# Antibody substitutions against a bacterial thioredoxin domain-containing protein

A tryptophan, set just ahead of two closely spaced cysteines, marks this site on a bacterial thioredoxin domain-containing protein. The binder is an antibody Fv with heavy (VH) and light (VL) chains. All structures and binding effects here are computed and would need experiments to confirm them.

Target sequence: MMPVKLRYFPIYAVVLATVLVGASPATAQVMKTPMVNKHLYSSTADAHADIAAALKQARLENKRVILDFGGDWCGDCQVLDIYMHQSPNAELVEKHFVVVHIDIGRFDKNTDVARTYNIPLNKGVPALAVLDARGKLLYSQKTGEFEDMRNMSSKSVTDFLNRWKA

Starting design: VH: EVQLEQSGAELMKPGASVKISCKATGYTFTHFFIEWIKQRPGHSLEWIGEIDTNNGDTYYNEKVKGKVTFTADASSNTAYMQLSSLTSEDSAVYYCARGPGAHSYWGQGTTLTVSS VL: DIELTQSPATLSVTPGDSVSLSCRASQSVDMELHWYQQKSHESPRLLIKYAKLRVSGIPSRFSGSGSGTDFTLSINSVETEDFGVYFCQQSRSFPLTFGGGTKLDIK

Predicted structure:
């Protein structure tokens, strides 16, 4: 959803590709409003178990796995989730990926998991890795590419998903 | 390497308009917003707003609504800020920067002097 | 708008002194607080992002701490190249806002 001049920035937006539409797209403003942060990252989940389950699902469905390191406090992490639920990204994710959210606390949790997948948490979050269905590391974010999502276009996510889809 | 190169200093009269450019190199221009920041002599930094370089959407600080207009040209990797109806309050250094979360990349600044 | 209040406004020290600069937010910004150094006639330079992550190339004598509303930039053993103005900036809420700055002067 890339709306035009008429835009909504509700305090909390589940932005379906519902067309609340006049004529043209204006989606970027959803990211600029203070939001109630969604619960995306579980502070109590076992990241190793979640990765194992995602790999099993990916094998059954012929998909890849995205590891998404971040935290609920992270505005850029929230925007990445919003972008992944907008067209065309939502369809790409649903068809090609299983996404695992891995809580990093205040840069002090699951650091062993980040290290295993070559994620330098000191370059900021959200940080992404891509695995194939057998668990082979295909991509790890080494330079903080997505740390500034609130000021990046949805196209950056679309290009990433197309590059790494199965 | 990421670089933001701004146009040169401007000396303008009150009531005129000016357009400041910011040319980006070293990254995919349409993946990142360009931010604009104002600094008056002896004052702190003030966020003016930003432009989505992919679709042209703009976001302005309410304090400058009606004063500034942002544009971007993806074919030349250049963002622009136009200030209209200039007054002495517009005399400042203007910076472009990539991304407002943590601004790792800044232009060199463009000094605007508005004087009778 | 989230207001950031920096203190002290000016801090005069000799090289080798250790100092702490304070930034207080009018409401929680969680970890989304960043620190910049600006020398005379230069663009700001990012030092610390997300309250405590030192940017590559920044000397280890710089460190950041805090979360929520109260933040500190510490400089252990100030060097002559450290003199300038230090700004905090929040990215939690738009509009983005900067603190008023702390000027670090040589005594």
């Amino acid at each position: 959803m890339m709306p035009v001049k008429l835009r909504y920035f509700p305090i909390y937006a589940v932005v379906l590709a519902t067309v609340l539409v006049g004529a043209s797209p204006a989606t970027a403003q959803v990211m600029k409003t203070p939001m109630v942060n969604k619960h995306l990252y579980s502070s109590t989940a076992d990241a190793h178990a979640d990765i194992a389950a995602a790999l099993k699902q990916a094998r059954l469905e012929n998909k890849r796995v995205i590891l998404d390191f971040g935290g609920d406090w992270c505005g850029d992490c929230q925007v990445l989730d919003i972008y992944m639920h907008q067209s065309p990204n939502a369809e790409l994710v649903e068809k090609h990926f299983v996404v695992v959210h891995i809580d990093i606390g205040r840069f002090d949790k699951n650091t062993d998991v980040a290290r295993t997948y070559n994620i330098p948490l000191n370059k900021g979050v959200p940080a992404l890795a891509v695995l194939d269905a057998r668990g082979k590391l295909l991509y790890s974010q080494k330079t903080g590419e997505f740390e500034d999502m609130r000021n990046m276009s949805s196209k950056s996510v679309t290009d990433f998903l197309n590059r790494w889809k199965a | 390497e990421v670089q933001l190169e701004q146009s040169g200093a401007e000396l303008m009269k009150p009531g005129a308009s000016v357009k400041i450019s910011c040319k980006a190199t070293g990254y995919t221009f349409t993946h990142f917003f360009i931010e604009w920041i104002k600094q008056r002599p002896g004052h702190s930094l003030e966020w003016i707003g930003e432009i989505d370089t992919n679709n042209g959407d703009t976001y302005y600080n309410e304090k400058v609504k009606g004063k500034v207009t942002f544009t971007a040209d993806a074919s030349s990797n250049t963002a622009y800020m136009q200030l209209s109806s200039l007054t002495s309050e517009d005399s400042a250094v203007y910076y472009c920067a990539r991304g407002p979360g943590a601004h790792s990349y800044w232009g060199q600044g463009t000094t605007l002097t508005v004087s009778s | 708008d989230i207001e950031l209040t920096q203190s002290p406004a000016t801090l005069s020290v000799t090289p080798g002194d250790s100092v702490s600069l304070s930034c207080r937010a009018s409401q929680s910004v969680d970890m989304e607080l960043h620190w910049y150094q600006q020398k005379s006639h230069e663009s700001p330079r990012l030092l610390i992002k997300y309250a405590k992550l030192r940017v590559s190339g920044i000397p280890s004598r710089f460190s950041g701490s805090g979360s929520g509303t109260d933040f500190t930039l510490s400089i252990n053993s100030v060097e002559t190249e450290d003199f300038g103005v230090y700004f905090c900036q929040q990215s939690r809420s738009f509009p983005l806002t900067f603190g008023g700055g702390t000027k670090l002067d040589i005594k």

Numbering is sequential along each chain. Binder residues carry VH or VL; all others are the target's. Each mutant is made from, and compared with, the baseline: the best design so far.

## VH p.Asn54Asp

VH Asn54 in CDR-H2 rests against Lys155. Is the binder improved by aspartate here?

It appears not; predicted binding is essentially unchanged. The aspartate still lies against Lys155 but forms no salt bridge, which may be why its charge adds nothing. The pose shifts, and VL Arg92 loses its hydrogen bond to the Trp73 backbone.

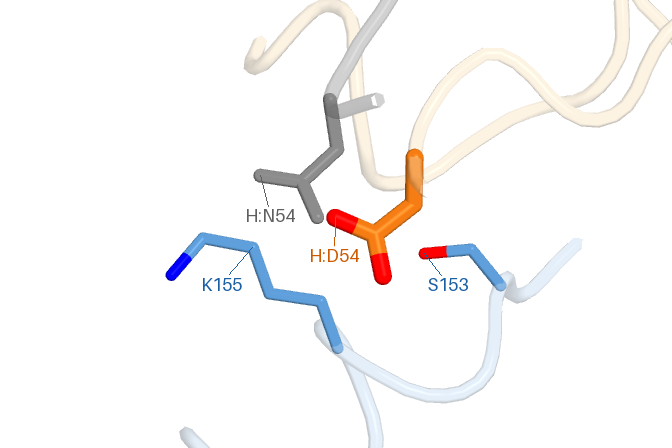
VH p.Asn54Asp near Ser153 and Lys155, with the old side chain gray, the new one orange and target residues blue. In every panel, a dashed line is a polar contact in that particular model; the text follows the consensus of the predictions, so the two can differ.

## VL p.Arg92Tyr and p.Ser93Thr

In CDR-L3, VL Arg92 hydrogen-bonds to the Trp73 backbone and VL Ser93 grazes Pro34. Weaker or stronger: the binder with tyrosine and threonine in their places?

Weaker, by prediction. The mutant has no reliable pose, so its contacts are unknown and neither substitution can be singled out.

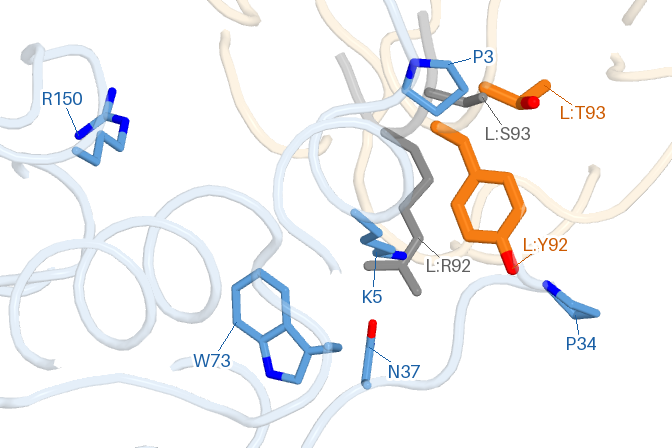
VL p.Arg92Tyr and p.Ser93Thr near Pro34, Asn37, Trp73 and Arg150.

## VH p.Asp52Tyr and VL p.Tyr50Gly

VH Asp52 in CDR-H2 just reaches Ser153. VL Tyr50 in CDR-L2 lies against Trp73 and Phe107 and hydrogen-bonds to Asp76 and the Glu147 backbone. Compared with the baseline, does the tyrosine and glycine version bind better?

No, predicted binding declines, and the pose is uncertain. Glycine removes a well-connected ring, a plausible cost, though the VH substitution could also be responsible.

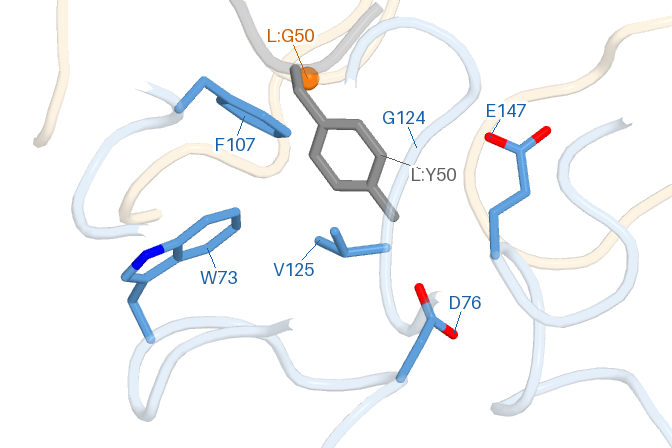
VL p.Tyr50Gly, overlaid on the baseline pose, near Trp73, Asp76, Phe107 and Glu147.

## VH p.Phe33Val and VL p.Phe94Glu

VH Phe33 in CDR-H1 covers Asn151, Met152 and Ser153, with a backbone-to-backbone hydrogen bond to Asn151. VL Phe94 in CDR-L3 leans on Lys32. Is the binder improved by valine and glutamate, respectively?

It appears not; predicted binding worsens, with no dependable pose. Glutamate could in principle pair with Lys32, but losing two aromatic surfaces may outweigh that.

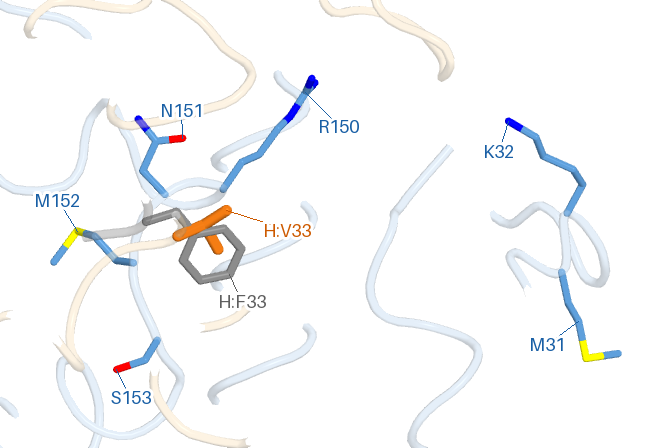
VH p.Phe33Val near Lys32, Asn151, Met152 and Ser153.

## VH p.Asp52Phe

VH Asp52 makes only a glancing contact with Ser153. Weaker or stronger: the binder with phenylalanine here?

Weaker, in the prediction, and the complex cannot be placed with confidence. Both mutants with a ring here fare worse, suggesting that the position has little room or needs a polar side chain.

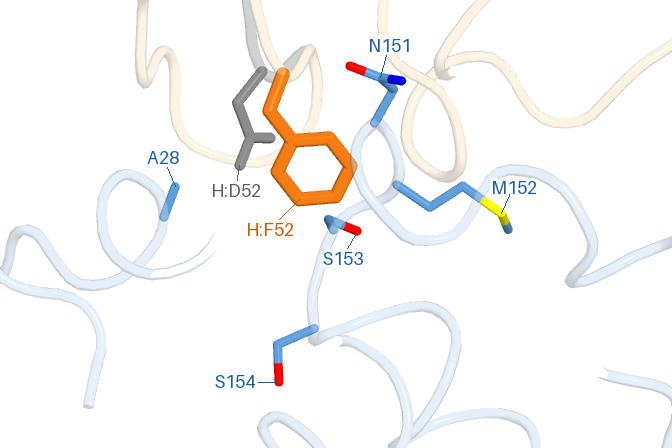
VH p.Asp52Phe, overlaid on the baseline pose, near Asn151, Met152 and Ser153.

## VL p.Arg92Phe

VL Arg92 donates a hydrogen bond to the Trp73 backbone. Does the phenylalanine version improve on the baseline?

No, computed binding declines, and no trustworthy pose emerges. Phenylalanine cannot make that bond, but VH p.Asn54Asp loses it without evident cost. With tyrosine also faring poorly, an aromatic ring may simply be a poor substitute for this flexible, charged side chain.

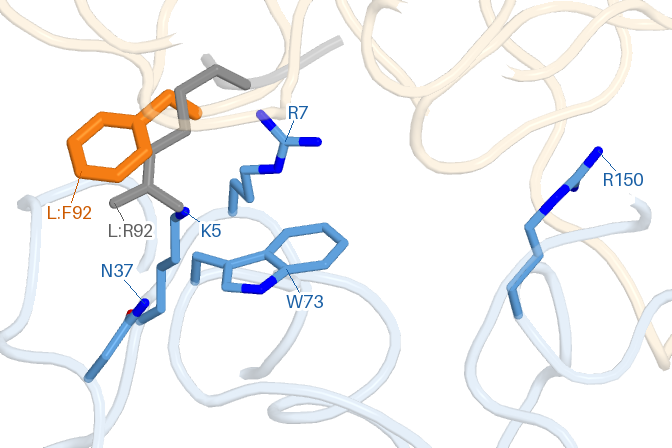
VL p.Arg92Phe near Asn37, Trp73 and Arg150.

## VL p.Ser56Ile

VL Ser56 in CDR-L2 brushes Lys123. Is the binder improved by isoleucine here?

It appears not; predicted binding worsens, and the pose is doubtful. So light a contact explains little, though a branched hydrocarbon may suit a lysine neighbor less well than a hydroxyl does.

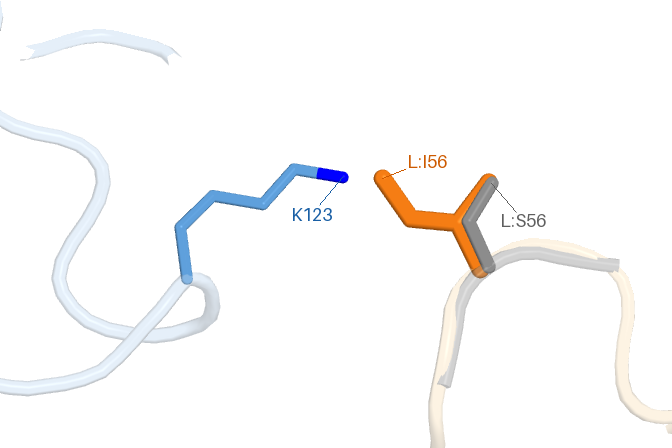
VL p.Ser56Ile, overlaid on the baseline pose, beside Lys123.

## VH p.Phe33Ile and p.Arg98Tyr

VH Phe33 spans Asn151 to Ser153, while VH Arg98 in CDR-H3 just meets Asp148. Weaker or stronger: the binder with isoleucine and tyrosine, respectively?

Weaker, as modelled, with no convincing pose. Isoleucine is hydrophobic but lacks a flat face, and tyrosine removes a positive charge near an aspartate. Either could matter.

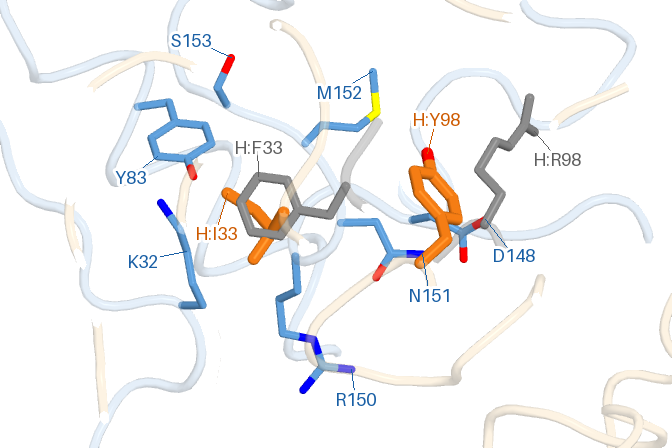
VH p.Phe33Ile and p.Arg98Tyr near Asp148, Asn151, Met152 and Ser153.

## VH p.Glu35Asn and p.Pro100Ile

VH Glu35 in CDR-H1 grazes Asn151, and VH Pro100 in CDR-H3 lightly contacts Asp148 and Asn151. Does the asparagine and isoleucine version bind better than the baseline?

Yes, predicted binding improves greatly, and this mutant becomes the baseline. VH Asn35 hydrogen-bonds to Asn151, while VH Ile100 stays as marginal as the proline. A neutral amide may suit the vicinity of Asp148 better than an acid, and removing proline may relax the loop, but their shares cannot be separated.

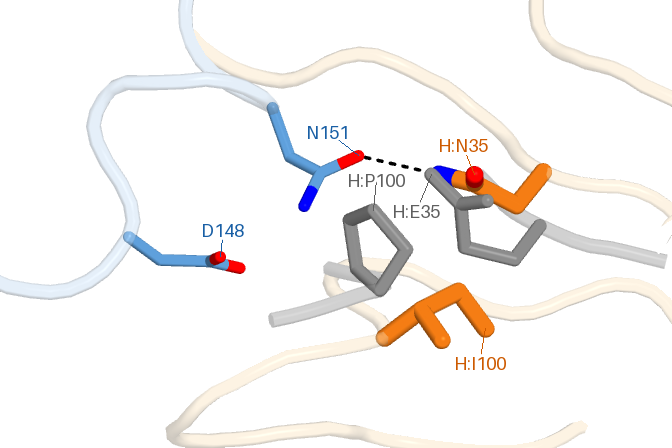
VH p.Glu35Asn and p.Pro100Ile near Asp148 and Asn151.

## VL p.Lys52Phe

VL Lys52 in CDR-L2 lies against Phe107 and hydrogen-bonds to the Arg106 backbone. Is the binder improved by phenylalanine here?

It appears so; predicted binding strengthens, and the substitution is kept. The hydrogen bond goes while the Phe107 contact stays. A ring probably complements Phe107 better, and it removes a positive charge from beside Arg106.

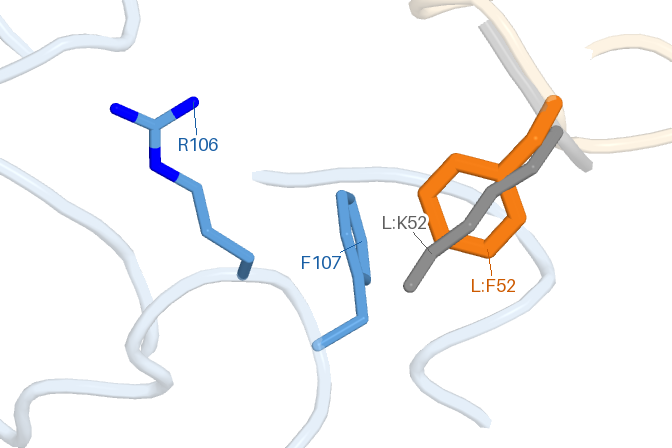
VL p.Lys52Phe beside Arg106 and Phe107.

## VH p.Phe33His and VL p.Phe52Met

In this baseline, VH Phe33 contacts Lys32 and Arg150 through Ser153, and VL Phe52 rests on Phe107. Weaker or stronger: the binder with histidine and methionine, respectively?

Weaker, by prediction. VH His33 keeps the Asn151 backbone bond and adds hydrogen bonds to Lys32 and the backbones of Arg150 and Met152, but no longer packs against Arg150 or Ser153. VL Met52 still meets Phe107, and the VH Thr58 backbone gains a bond to Gln29. The extra bonds may not repay the loss of two nonpolar rings.

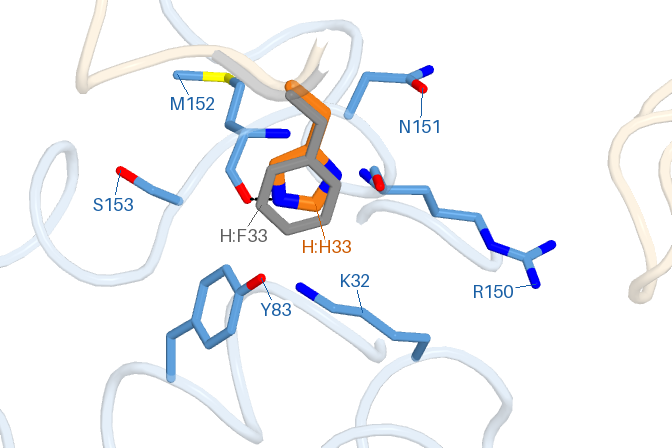
VH p.Phe33His near Lys32, Arg150, Asn151 and Met152.

## VL p.Ser91Lys

VL Ser91 in CDR-L3 hydrogen-bonds to Arg150 through its backbone. Compared with the baseline, does the lysine version bind better?

Yes, computed binding improves, and lysine is carried forward. It keeps the backbone bond, lies along Arg150 and forms salt bridges with Asp76 and Asp148, while VL Glu32 gains contact with Trp73. Reaching the acids apparently outweighs the nearby like charge of Arg150.

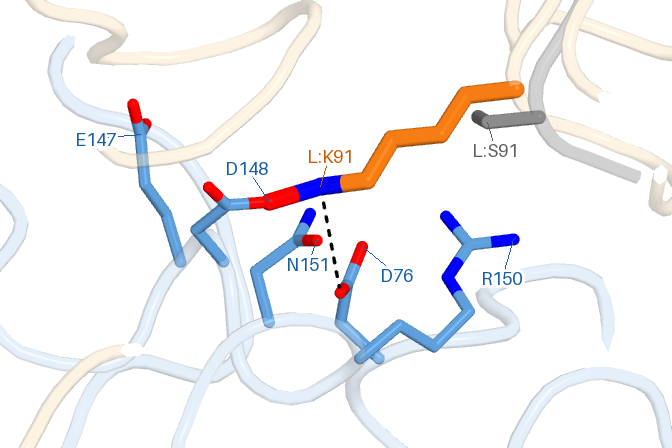
VL p.Ser91Lys near Asp76, Asp148 and Arg150.

## VH p.Ala102Arg and VL p.Glu32Asp

VH Ala102 in CDR-H3 touches Glu147. VL Glu32 in CDR-L1 contacts Trp73, hydrogen-bonds to the Gly75 backbone and pairs with Arg150, but sits near the like-charged Asp76. Is the binder improved by arginine and aspartate, respectively?

It appears so; predicted binding strengthens, and both enter the baseline. VH Arg102, though close to Arg150, forms a salt bridge with Asp76, bonds to the Glu147 backbone and lies against Glu147 and Asp148. The shorter VL Asp32 keeps only its Arg150 salt bridge. VL Lys91 no longer pairs with Asp76 or crowds the charge of Arg150, and VL Arg92 loses its Trp73 bond. Better charge matching is a likely reason, though neither substitution is tested alone.

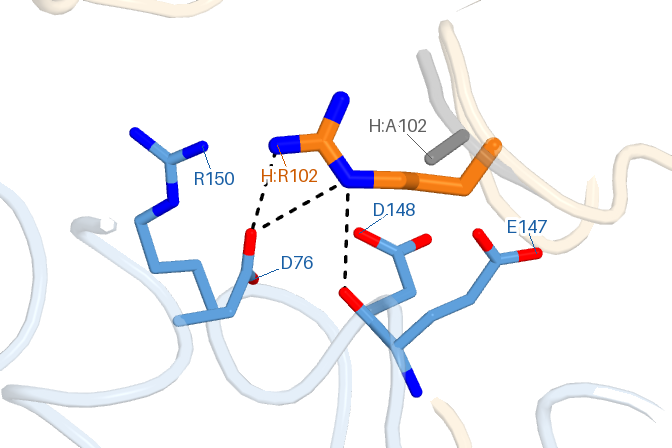
VH p.Ala102Arg near Asp76, Glu147, Asp148 and Arg150.

## VH p.Arg102Lys

VH Arg102 pairs with Asp76 and contacts Glu147 and Asp148. Weaker or stronger: the binder with lysine here?

Neither; predicted binding is about level, and arginine stays. Lysine keeps the Asp76 salt bridge and the Glu147 contacts, giving up only the packing against Asp148. A long, positive side chain seems to matter more than which one it is.

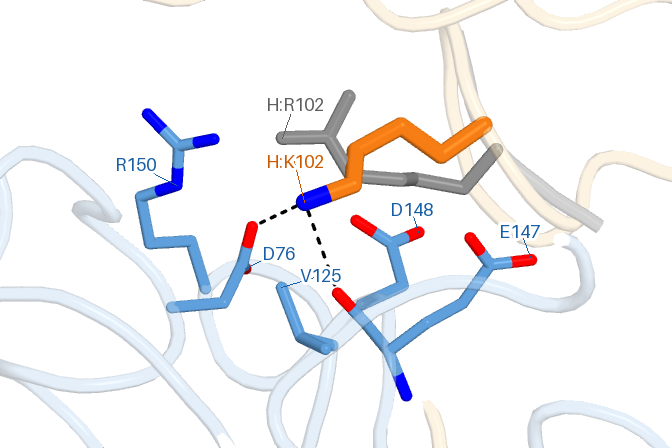
VH p.Arg102Lys near Asp76, Glu147, Asp148 and Arg150.

## VH p.Phe33Asn

VH Phe33 lies across Asn151, Met152 and Ser153 and shares a backbone bond with Asn151. Does the asparagine version improve on the baseline?

No, predicted binding declines. VH Asn33 holds on to Asn151, backbone bond included, but loses Met152 and Ser153, and VH Tyr59 loses contact with Ala28 and Lys32. This lone substitution points to the broad, nonpolar ring as what matters, consistent with the valine, isoleucine and histidine mutants.

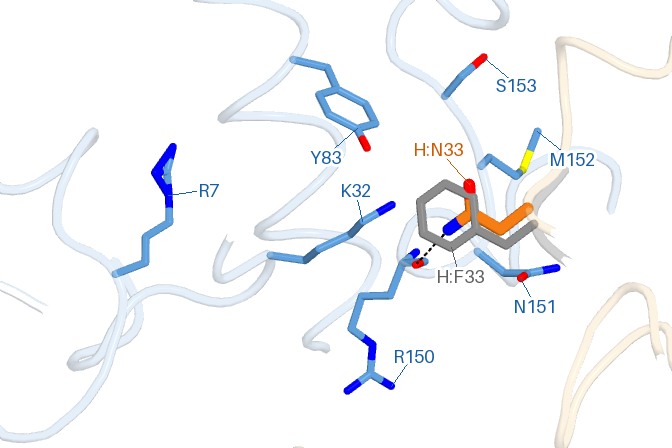
VH p.Phe33Asn near Lys32, Asn151, Met152 and Ser153.

## What this target wants from a binder

The best design carries VH p.Glu35Asn, p.Pro100Ile and p.Ala102Arg with VL p.Glu32Asp, p.Lys52Phe and p.Ser91Lys. It is predicted to bind far better than the start, with a confidently modelled interface.

Final design: VH: EVQLEQSGAELMKPGASVKISCKATGYTFTHFFINWIKQRPGHSLEWIGEIDTNNGDTYYNEKVKGKVTFTADASSNTAYMQLSSLTSEDSAVYYCARGIGRHSYWGQGTTLTVSS VL: DIELTQSPATLSVTPGDSVSLSCRASQSVDMDLHWYQQKSHESPRLLIKYAFLRVSGIPSRFSGSGSGTDFTLSINSVETEDFGVYFCQQKRSFPLTFGGGTKLDIK

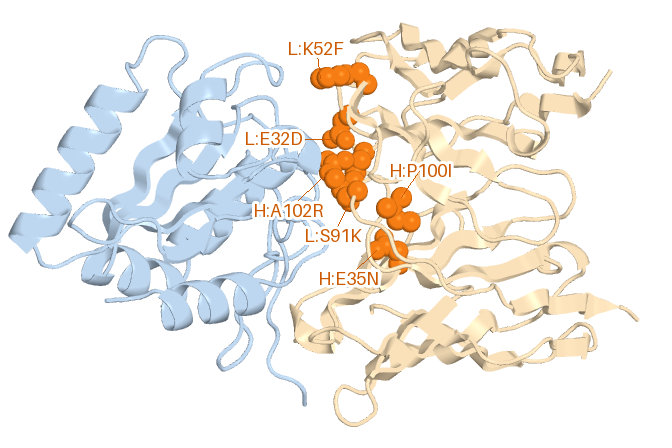
The final complex, target pale blue and binder pale orange, with side chains that differ from the start as orange spheres.

The predictions favor aromatic rings on two patches: VH Phe33 across Asn151 to Ser153, and VL Tyr50 and Phe52 around Phe107, with the tyrosine also meeting Trp73. They favor long, positive side chains toward the acids: arginine or lysine at VH 102 for Asp76, and lysine at VL 91 for Asp148. VL Asp32 supplies the opposite charge for Arg150. VH Asn35 and Ile100 are favored as a pair, although the asparagine's hydrogen bond is not evident in the final model.

Further modelled salt bridges, never varied, join VH Glu50 to Lys32, VL Asp30 to Arg106 and VL Lys49 to Glu147.

The predictions disfavor smaller or more polar residues at VH 33, rings at VH 52 or VL 92, and isoleucine at VL 56, where serine ends up hydrogen-bonded to Lys123. The last three warnings rest on mutants with uncertain poses, so their structural reasons remain tentative.